User: Which surface of the putative N-acetyltransferase YjcF from Paracoccaceae does this nanobody cover?

Target: MSVAQTTDIALCQSIRKIVFTDEQGVSTADEVDGMDETSVHFLSYLNDKPVGTARVFIKDGSAKIGRVCVLKDARGTYQGQALIQACLDWAREQGHPRAVLGAQLDALGFYEGFGFKAYGDVFNDAGIDHRMMELFL

Starting nanobody: ELQLVESGGGLVQAGGSLTVSCAASGFTLSKSLMGWSRQAPGKERELVAAIFIGGVTGYADTVKGRFTISRDNAKNTLYLQMNSLKPEDTAMYYCAKSSFKGGRFSNYWGQGTQVTVSG

This is the structural model for those sequences.
Amino acid sequence: MSVAQTTDIALCQSIRKIVFTDEQGVSTADEVDGMDETSVHFLSYLNDKPVGTARVFIKDGSAKIGRVCVLKDARGTYQGQALIQACLDWAREQGHPRAVLGAQLDALGFYEGFGFKAYGDVFNDAGIDHRMMELFL
Amino acid sequence: ELQLVESGGGLVQAGGSLTVSCAASGFTLSKSLMGWSRQAPGKERELVAAIFIGGVTGYADTVKGRFTISRDNAKNTLYLQMNSLKPEDTAMYYCAKSSFKGGRFSNYWGQGTQVTVSG
């Protein structure tokens, strides 16, 4: 599996634009939220081509994972799984006791596979229903 | 001290089955990305199967449908069940713990267990 921590925020944002804005219809104003400069960013690669990304920042003492996406042509190659594993390993290495994320409802099963548990009520974000999920590290 | 000890390899006829095991100590297996890789003589080591934190599994195309990775968290032990074995499956099989550290994944390897499939 090929995942790298990166400072190339523009490359991460280009992948996010394709998936979130172009495919899912998330507006640029909702997608770019000002947190990228204070986040840790990850890229996944397929055949030396960047095909997926995720980011992590610290919120209320927890590692918040977000902006997880994989280009359509690279889905089914475990890129999302590798990105999440890298984020969790990073958070544990940094000593954070808890990872959190807001999962789209159709992605709950994916995150449950890592041991995340949903909590709280359904909420709408950028036109898509979500639940918060947590995993203690 | 981190340790991975593979066992259960041996000689098996084509079409047969075999389970190899990896006993882990010094860390909690279920909180790590674990995997089986194999190396045939003259070949590069290749990933065969992986199990992610939380239990999600993945397989190389060459073994999908024939091999199953699993773990027993109470015994801190990883397994690879190999069915419908072929001579091409002959290799040294290695257990690995993968960690994302220093900005990339790296592996800690066991010593391996030999699987030989005769035709």
């Amino acid at each position: 599996m090929s995942v790298a921590q990166t400072t190339d925020i523009a490359l991460c944002q280009s992948i996010r634009k394709i998936v979130f804005t172009d495919e899912q219809g998330v507006s640029t104003a909702d997608e770019v939220d000002g947190m990228d400069e204070t986040s840790v960013h990850f890229l996944s690669y397929l055949n030396d081509k960047p095909v997926g990304t995720a980011r992590v920042f610290i919120k209320d003492g927890s590692a918040k994972i977000g902006r997880v996406c994989v280009l359509k042509d690279a889905r089914g190659t475990y890129q999302g799984q590798a990105l999440i594993q890298a984020c969790l390993d990073w958070a544990r290495e940094q000593g954070h006791p808890r990872a959190v994320l807001g999962a789209q409802l159709d992605a709950l099963g994916f995150y449950e596979g890592f041991g995340f548990k949903a909590y709280g009520d359904v909420f709408n974000d950028a036109g898509i229903d979500h639940r918060m999920m947590e995993l203690f590290l | 001290e981190l340790q991975l000890v593979e066992s259960g390899g041996g000689l098996v006829q084509a079409g047969g089955s075999l389970t190899v095991s990896c006993a882990a100590s010094g860390f909690t297996l279920s909180k790590s990305l674990m995997g089986w890789s194999r190396q045939a003589p003259g070949k590069e080591r290749e990933l065969v199967a992986a199990i992610f934190i939380g239990g999600v599994t993945g397989y190389a195309d060459t073994v999908k449908g024939r091999f199953t990775i699993s773990r027993d968290n109470a015994k801190n032990t990883l397994y690879l069940q190999m069915n419908s074995l072929k001579p091409e499956d002959t290799a040294m099989y290695y257990c690995a713990k993968s960690s994302f550290k220093g900005g990339r994944f790296s592996n800690y390897w066991g010593q391996g267990t030999q699987v030989t499939v005769s035709g």

Advisor: It covers the target's helical face from Q81 to E93, flanked by the N-terminal strand around V3 and a patch at G113 and F114. All structures here are computed, and every verdict on binding comes from a prediction of the interface, not a measurement. Numbering runs sequentially along each chain, without an antibody scheme. Each trial is compared with the template, the best design so far.

User: What does G58V do in the binder's CDR2?

Advisor: It is strongly disfavored by the calculation. Glycine only grazes the target's Y78, and valine leaves no reliable binding pose, perhaps for lack of room.

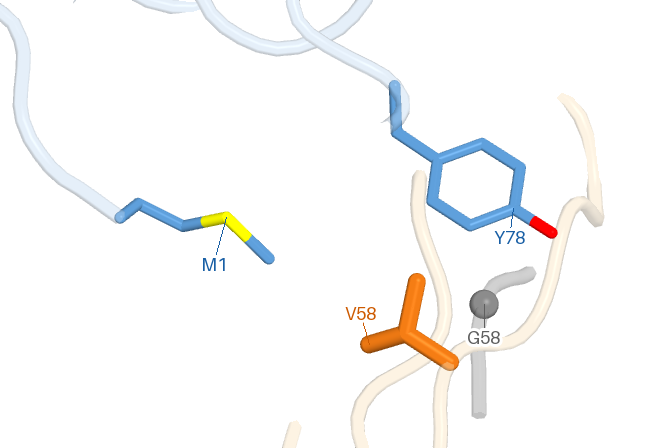
G58V near target M1 and Y78, with the old side chain gray, the new one orange and target residues blue. Only one of the repeated predictions is pictured each time, with dashes for its possible hydrogen bonds; only those that persist from model to model count as bonds in the text.

User: And R104W in CDR3?

Advisor: It scores far below the template. Arginine just brushes the target's V3, so its contacts do not explain why the tryptophan variant cannot be placed confidently.

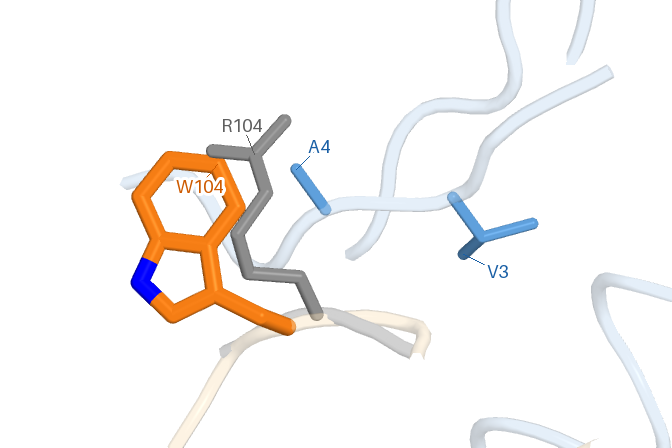
R104W beside target V3 and A4.

User: How does G54Y fare in CDR2?

Advisor: It is predicted to weaken binding greatly. Glycine lies lightly against the target's G113, F114 and G115, and with tyrosine the pose becomes uncertain. A ring may crowd this spot, or the loop may need glycine's flexibility.

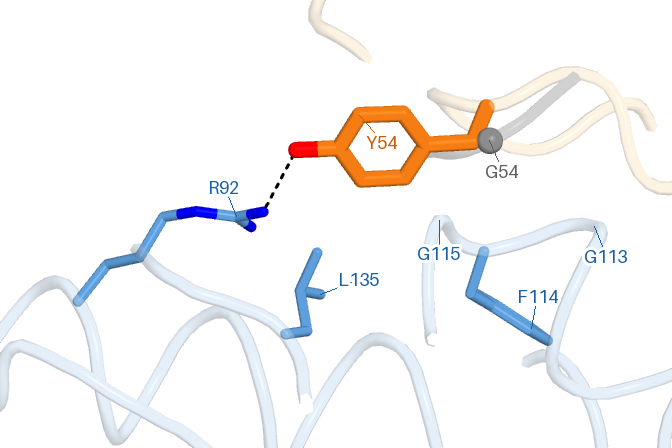
G54Y near target G113, F114 and G115.

User: What about L33I in CDR1?

Advisor: That variant is a much poorer predicted binder. Leucine rests against the target's M1 and Q85, whereas isoleucine yields no dependable complex. The two are equal in size, which suggests that branching next to the backbone fits badly.

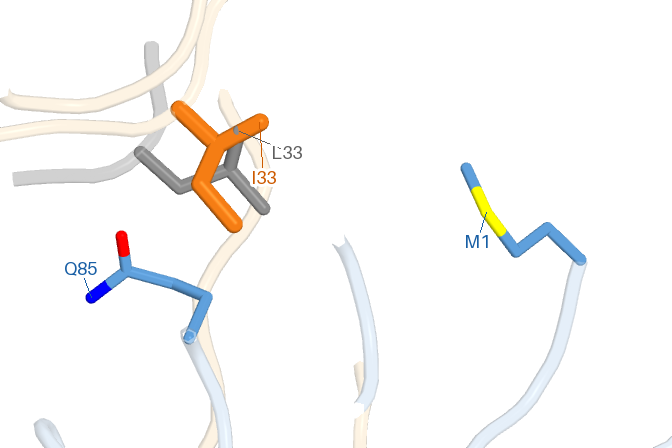
L33I with target M1 and Q85.

User: What happens with F100E in CDR3?

Advisor: It is expected to hurt badly. Phenylalanine sits between strand and helix, against the target's V3, A4, Q5, F42, A86 and D89, with a backbone hydrogen bond to D89. Glutamate gives no convincing pose, plausibly because it brings negative charge into a partly nonpolar site beside an aspartate.

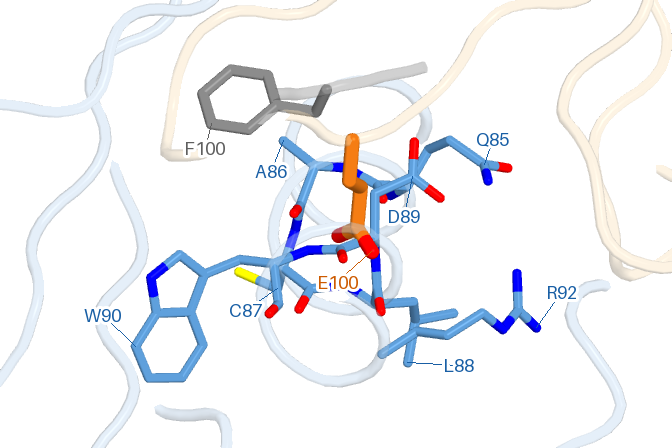
F100E laid onto the earlier design's pose, near target A86, D89 and W90.

User: And F100L?

Advisor: This also scores far below the template. Leucine is nonpolar, yet the pose seen with phenylalanine is no longer reliable, so hydrophobicity alone seems insufficient.

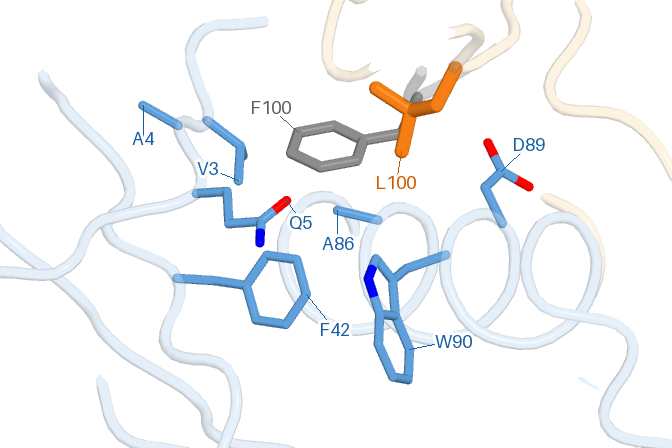
F100L laid onto the earlier design's pose, among target V3, F42, A86 and D89.

User: What does S32Y do in CDR1?

Advisor: It is favored by the calculation and joins the template. Serine skims the target's Q85, while tyrosine skims both Q85 and R92. Such light contacts do not clearly explain the gain.

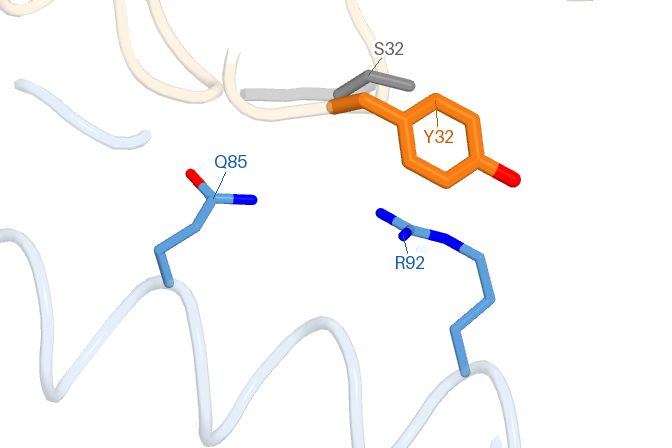
S32Y beside target Q85 and R92.

User: How about F52Y in CDR2?

Advisor: It is predicted to weaken binding sharply. Phenylalanine nestles among the target's M1, Q81, Q85 and F114, and tyrosine leaves the placement unresolved. Its hydroxyl may be costly to accommodate there.

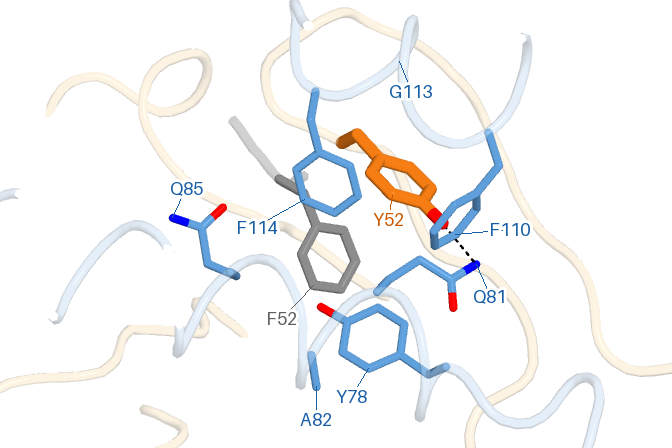
F52Y among target Q81, Q85 and F114.

User: What does F100V give?

Advisor: A far poorer predicted binder, with no trustworthy pose. Valine probably cannot span the gap from the target's V3 and F42 to A86. Together with glutamate and leucine, this points to a need for the broad aromatic ring.

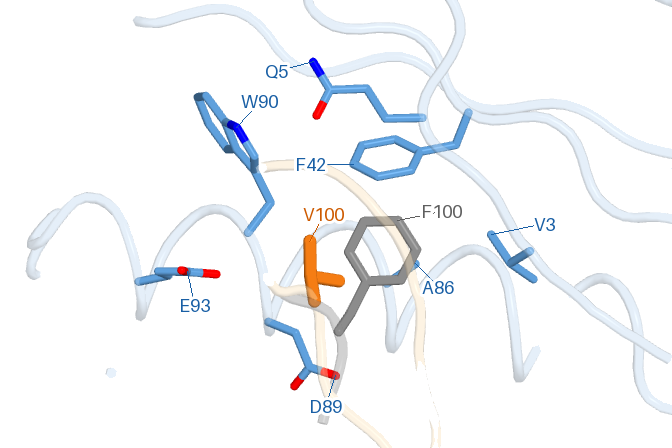
F100V near target V3, F42, A86 and D89.

User: And G54Y+G55A in CDR2?

Advisor: The pair is heavily disfavored by the calculation. Both glycines lightly touch the target around G113, and the variant has no clear placement. G54Y was already damaging alone, so this trial says little about alanine.

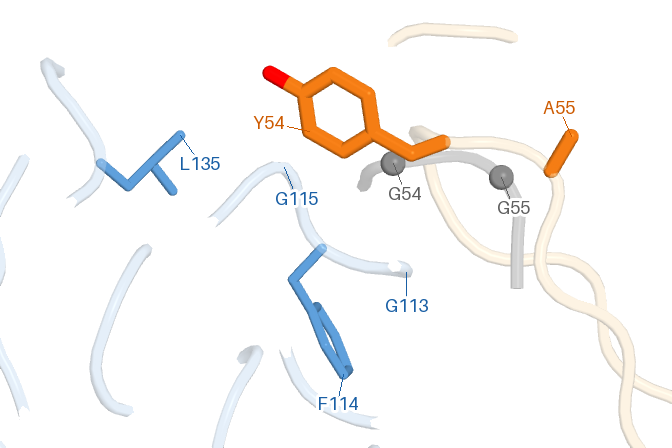
G54Y+G55A beside target G113, F114 and G115.

User: What about K31L+L33T in CDR1?

Advisor: It scores far below the template. Lysine makes a backbone hydrogen bond to the target's R92, and L33 meets the target's M1 and Q85; afterwards no firm pose emerges. Threonine branches like isoleucine, making it a suspect, but neither mutation is isolated.

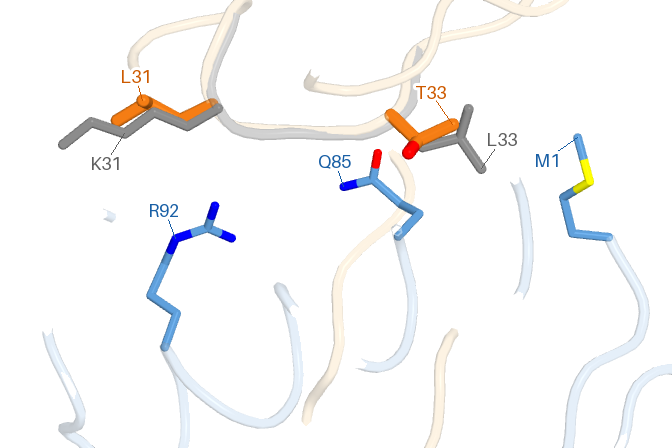
K31L+L33T laid onto the earlier design's pose, with target M1, Q85 and R92.

User: How does V56I fare in CDR2?

Advisor: It scores about level with the template, so valine stays. Valine leans on the target's G113, and isoleucine also reaches Q81 and F114, without an evident predicted benefit.

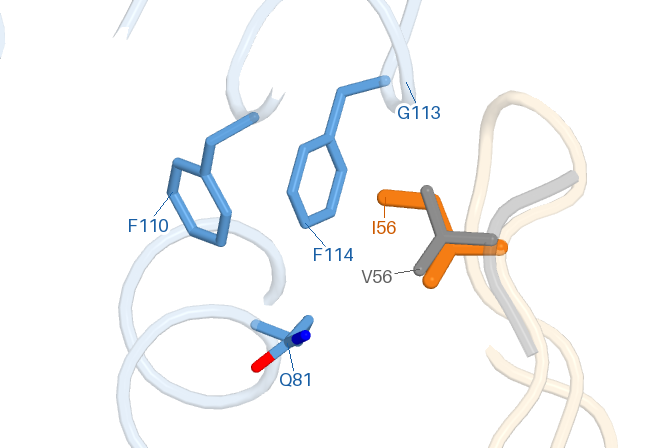
V56I near target Q81, G113 and F114.

User: And F105H in CDR3?

Advisor: It is expected to hurt severely. Phenylalanine covers the target's M1, V3, Q85 and A86, while histidine gives no dependable pose. A smaller, more polar ring likely suits this largely nonpolar patch poorly.

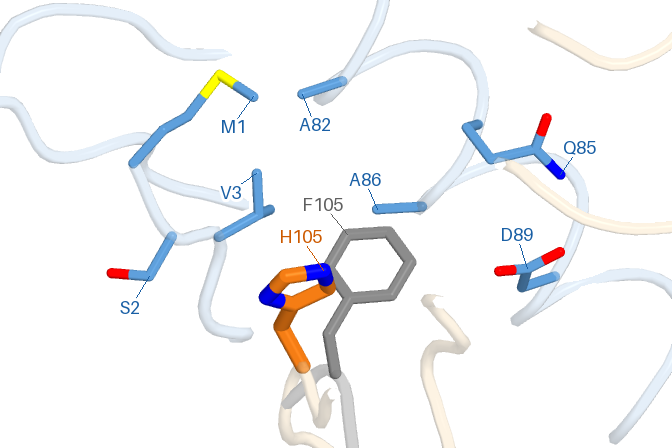
F105H among target M1, V3, Q85 and A86.

User: What does K31R+S99H do, across CDR1 and CDR3?

Advisor: It is predicted to strengthen binding, and both mutations enter the template. Arginine keeps the backbone hydrogen bond to the target's R92 and now lies against that residue, despite their like charges. Serine at 99 only grazes the target's D89, whereas histidine presses on D89 and E93 and hydrogen-bonds to E93. A donor should suit that acidic patch, but neither mutation can be credited alone.

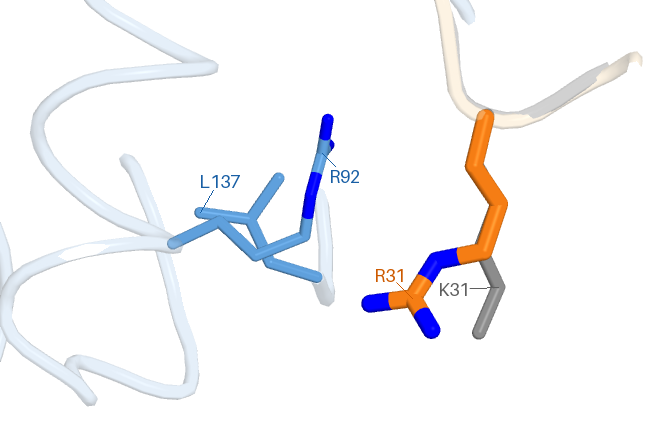
K31R near target R92 and L137.

User: How does F52Y behave on this template?

Advisor: It again scores far below. This time tyrosine has a pose and meets the same target residues as phenylalanine: M1, Q81, Q85 and F114. The contacts do not explain the loss, though burying an unpaired hydroxyl could.

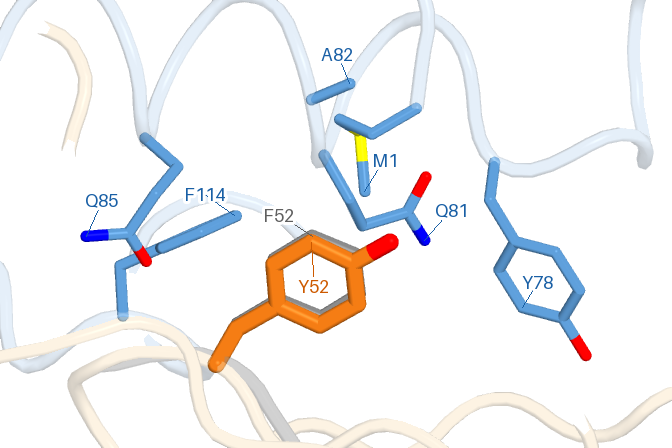
F52Y with target M1, Q81, Q85 and F114.

User: What about G55V in CDR2?

Advisor: It scores above the template and is carried forward. Glycine hardly reaches the target's G113, but valine rests on it and the two backbones form a hydrogen bond. The binder's V56 also gains contact with the target's F114. Valine may steady the loop in a shape that fits this patch.

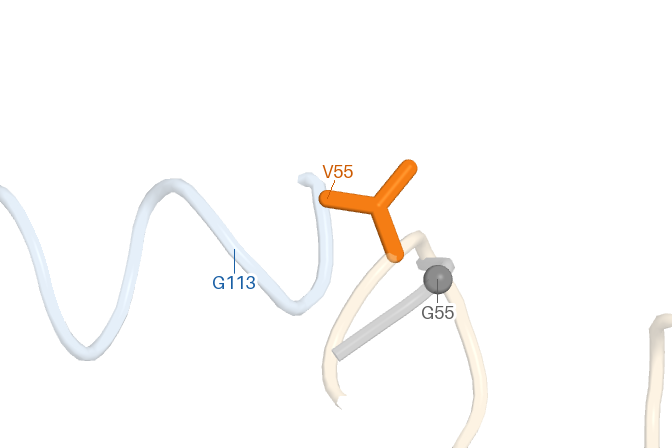
G55V beside target G113.

User: And G54H next door?

Advisor: The calculation strongly disfavors it. Glycine sits at the edge of the target's G113 and F114, and histidine, like tyrosine, leaves the pose uncertain. Limited room or a need for glycine's backbone angles would fit both results.

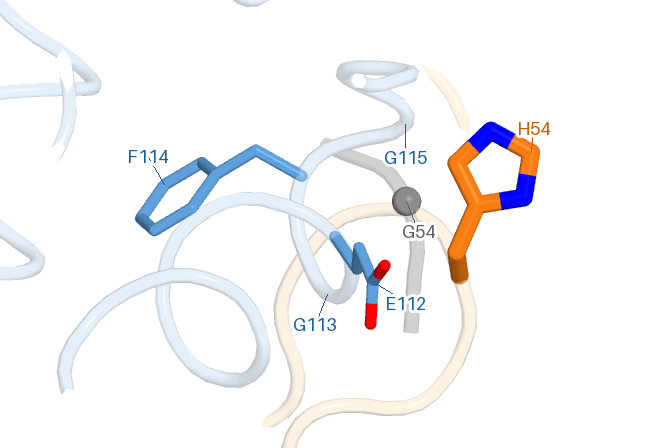
G54H near target G113, F114 and G115.

User: What does S98L+G103R do in CDR3?

Advisor: It makes a much poorer predicted binder. Serine brushes the target's D89, while leucine finds no consistent partner. Position 103 trades its backbone pairing with the target's Q5 for a backbone hydrogen bond to S2, contact with Y45 and a salt bridge to D48.

Elsewhere, the binder's Y32, I53 and F100 gain contact with the target's R92, L88 and M1, respectively. However, its I53 and H99 lose their packing against the target's F114 and E93, and its Y59 loses a backbone hydrogen bond to Y78. The interface seems to shift at a net cost, which cannot be assigned to either mutation.

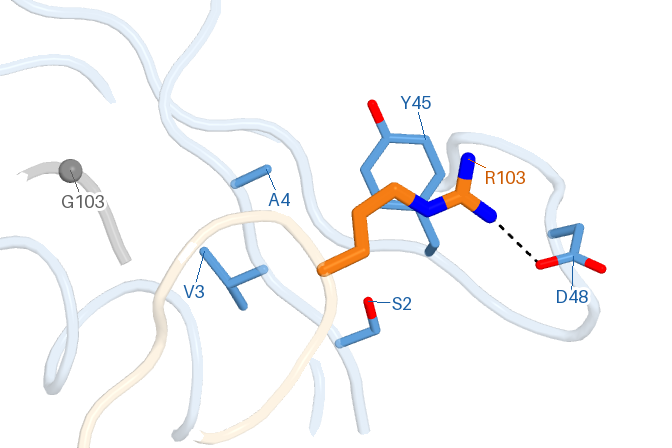
G103R near target S2, Y45 and D48, with the old binder laid onto the new pose.

User: Which design comes out best overall?

Advisor: The one carrying K31R+S32Y+G55V+S99H, which scores far above the start and has a confidently predicted interface.

Final nanobody: ELQLVESGGGLVQAGGSLTVSCAASGFTLSRYLMGWSRQAPGKERELVAAIFIGVVTGYADTVKGRFTISRDNAKNTLYLQMNSLKPEDTAMYYCAKSHFKGGRFSNYWGQGTQVTVSG

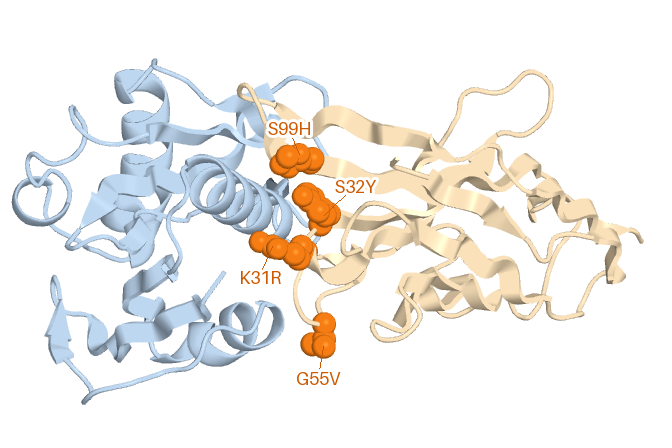
The final complex, with the target pale blue, the binder pale orange and the side chains that differ from the start as orange spheres.

User: What does this target want from a binder?

Advisor: The predictions favor a nonpolar core on the binder: F100 and F105 bridging the target's strand and helix, and F52 and L33 beside the target's Q85. Around it, they favor backbone hydrogen bonds from binder positions 31, 53, 55, 59 and 103, with H99 and K101 offering a hydrogen bond and a salt bridge to the target's E93. On the binder they also prefer tyrosine at 32, valine at 55, and R31 together with H99, while 56 accepts valine or isoleucine.

They disfavor smaller or more polar replacements for the core phenylalanines, even one added hydroxyl at 52, as well as branching near the backbone at 33, rings at 54, valine at 58, tryptophan at 104 and the S98L+G103R pair.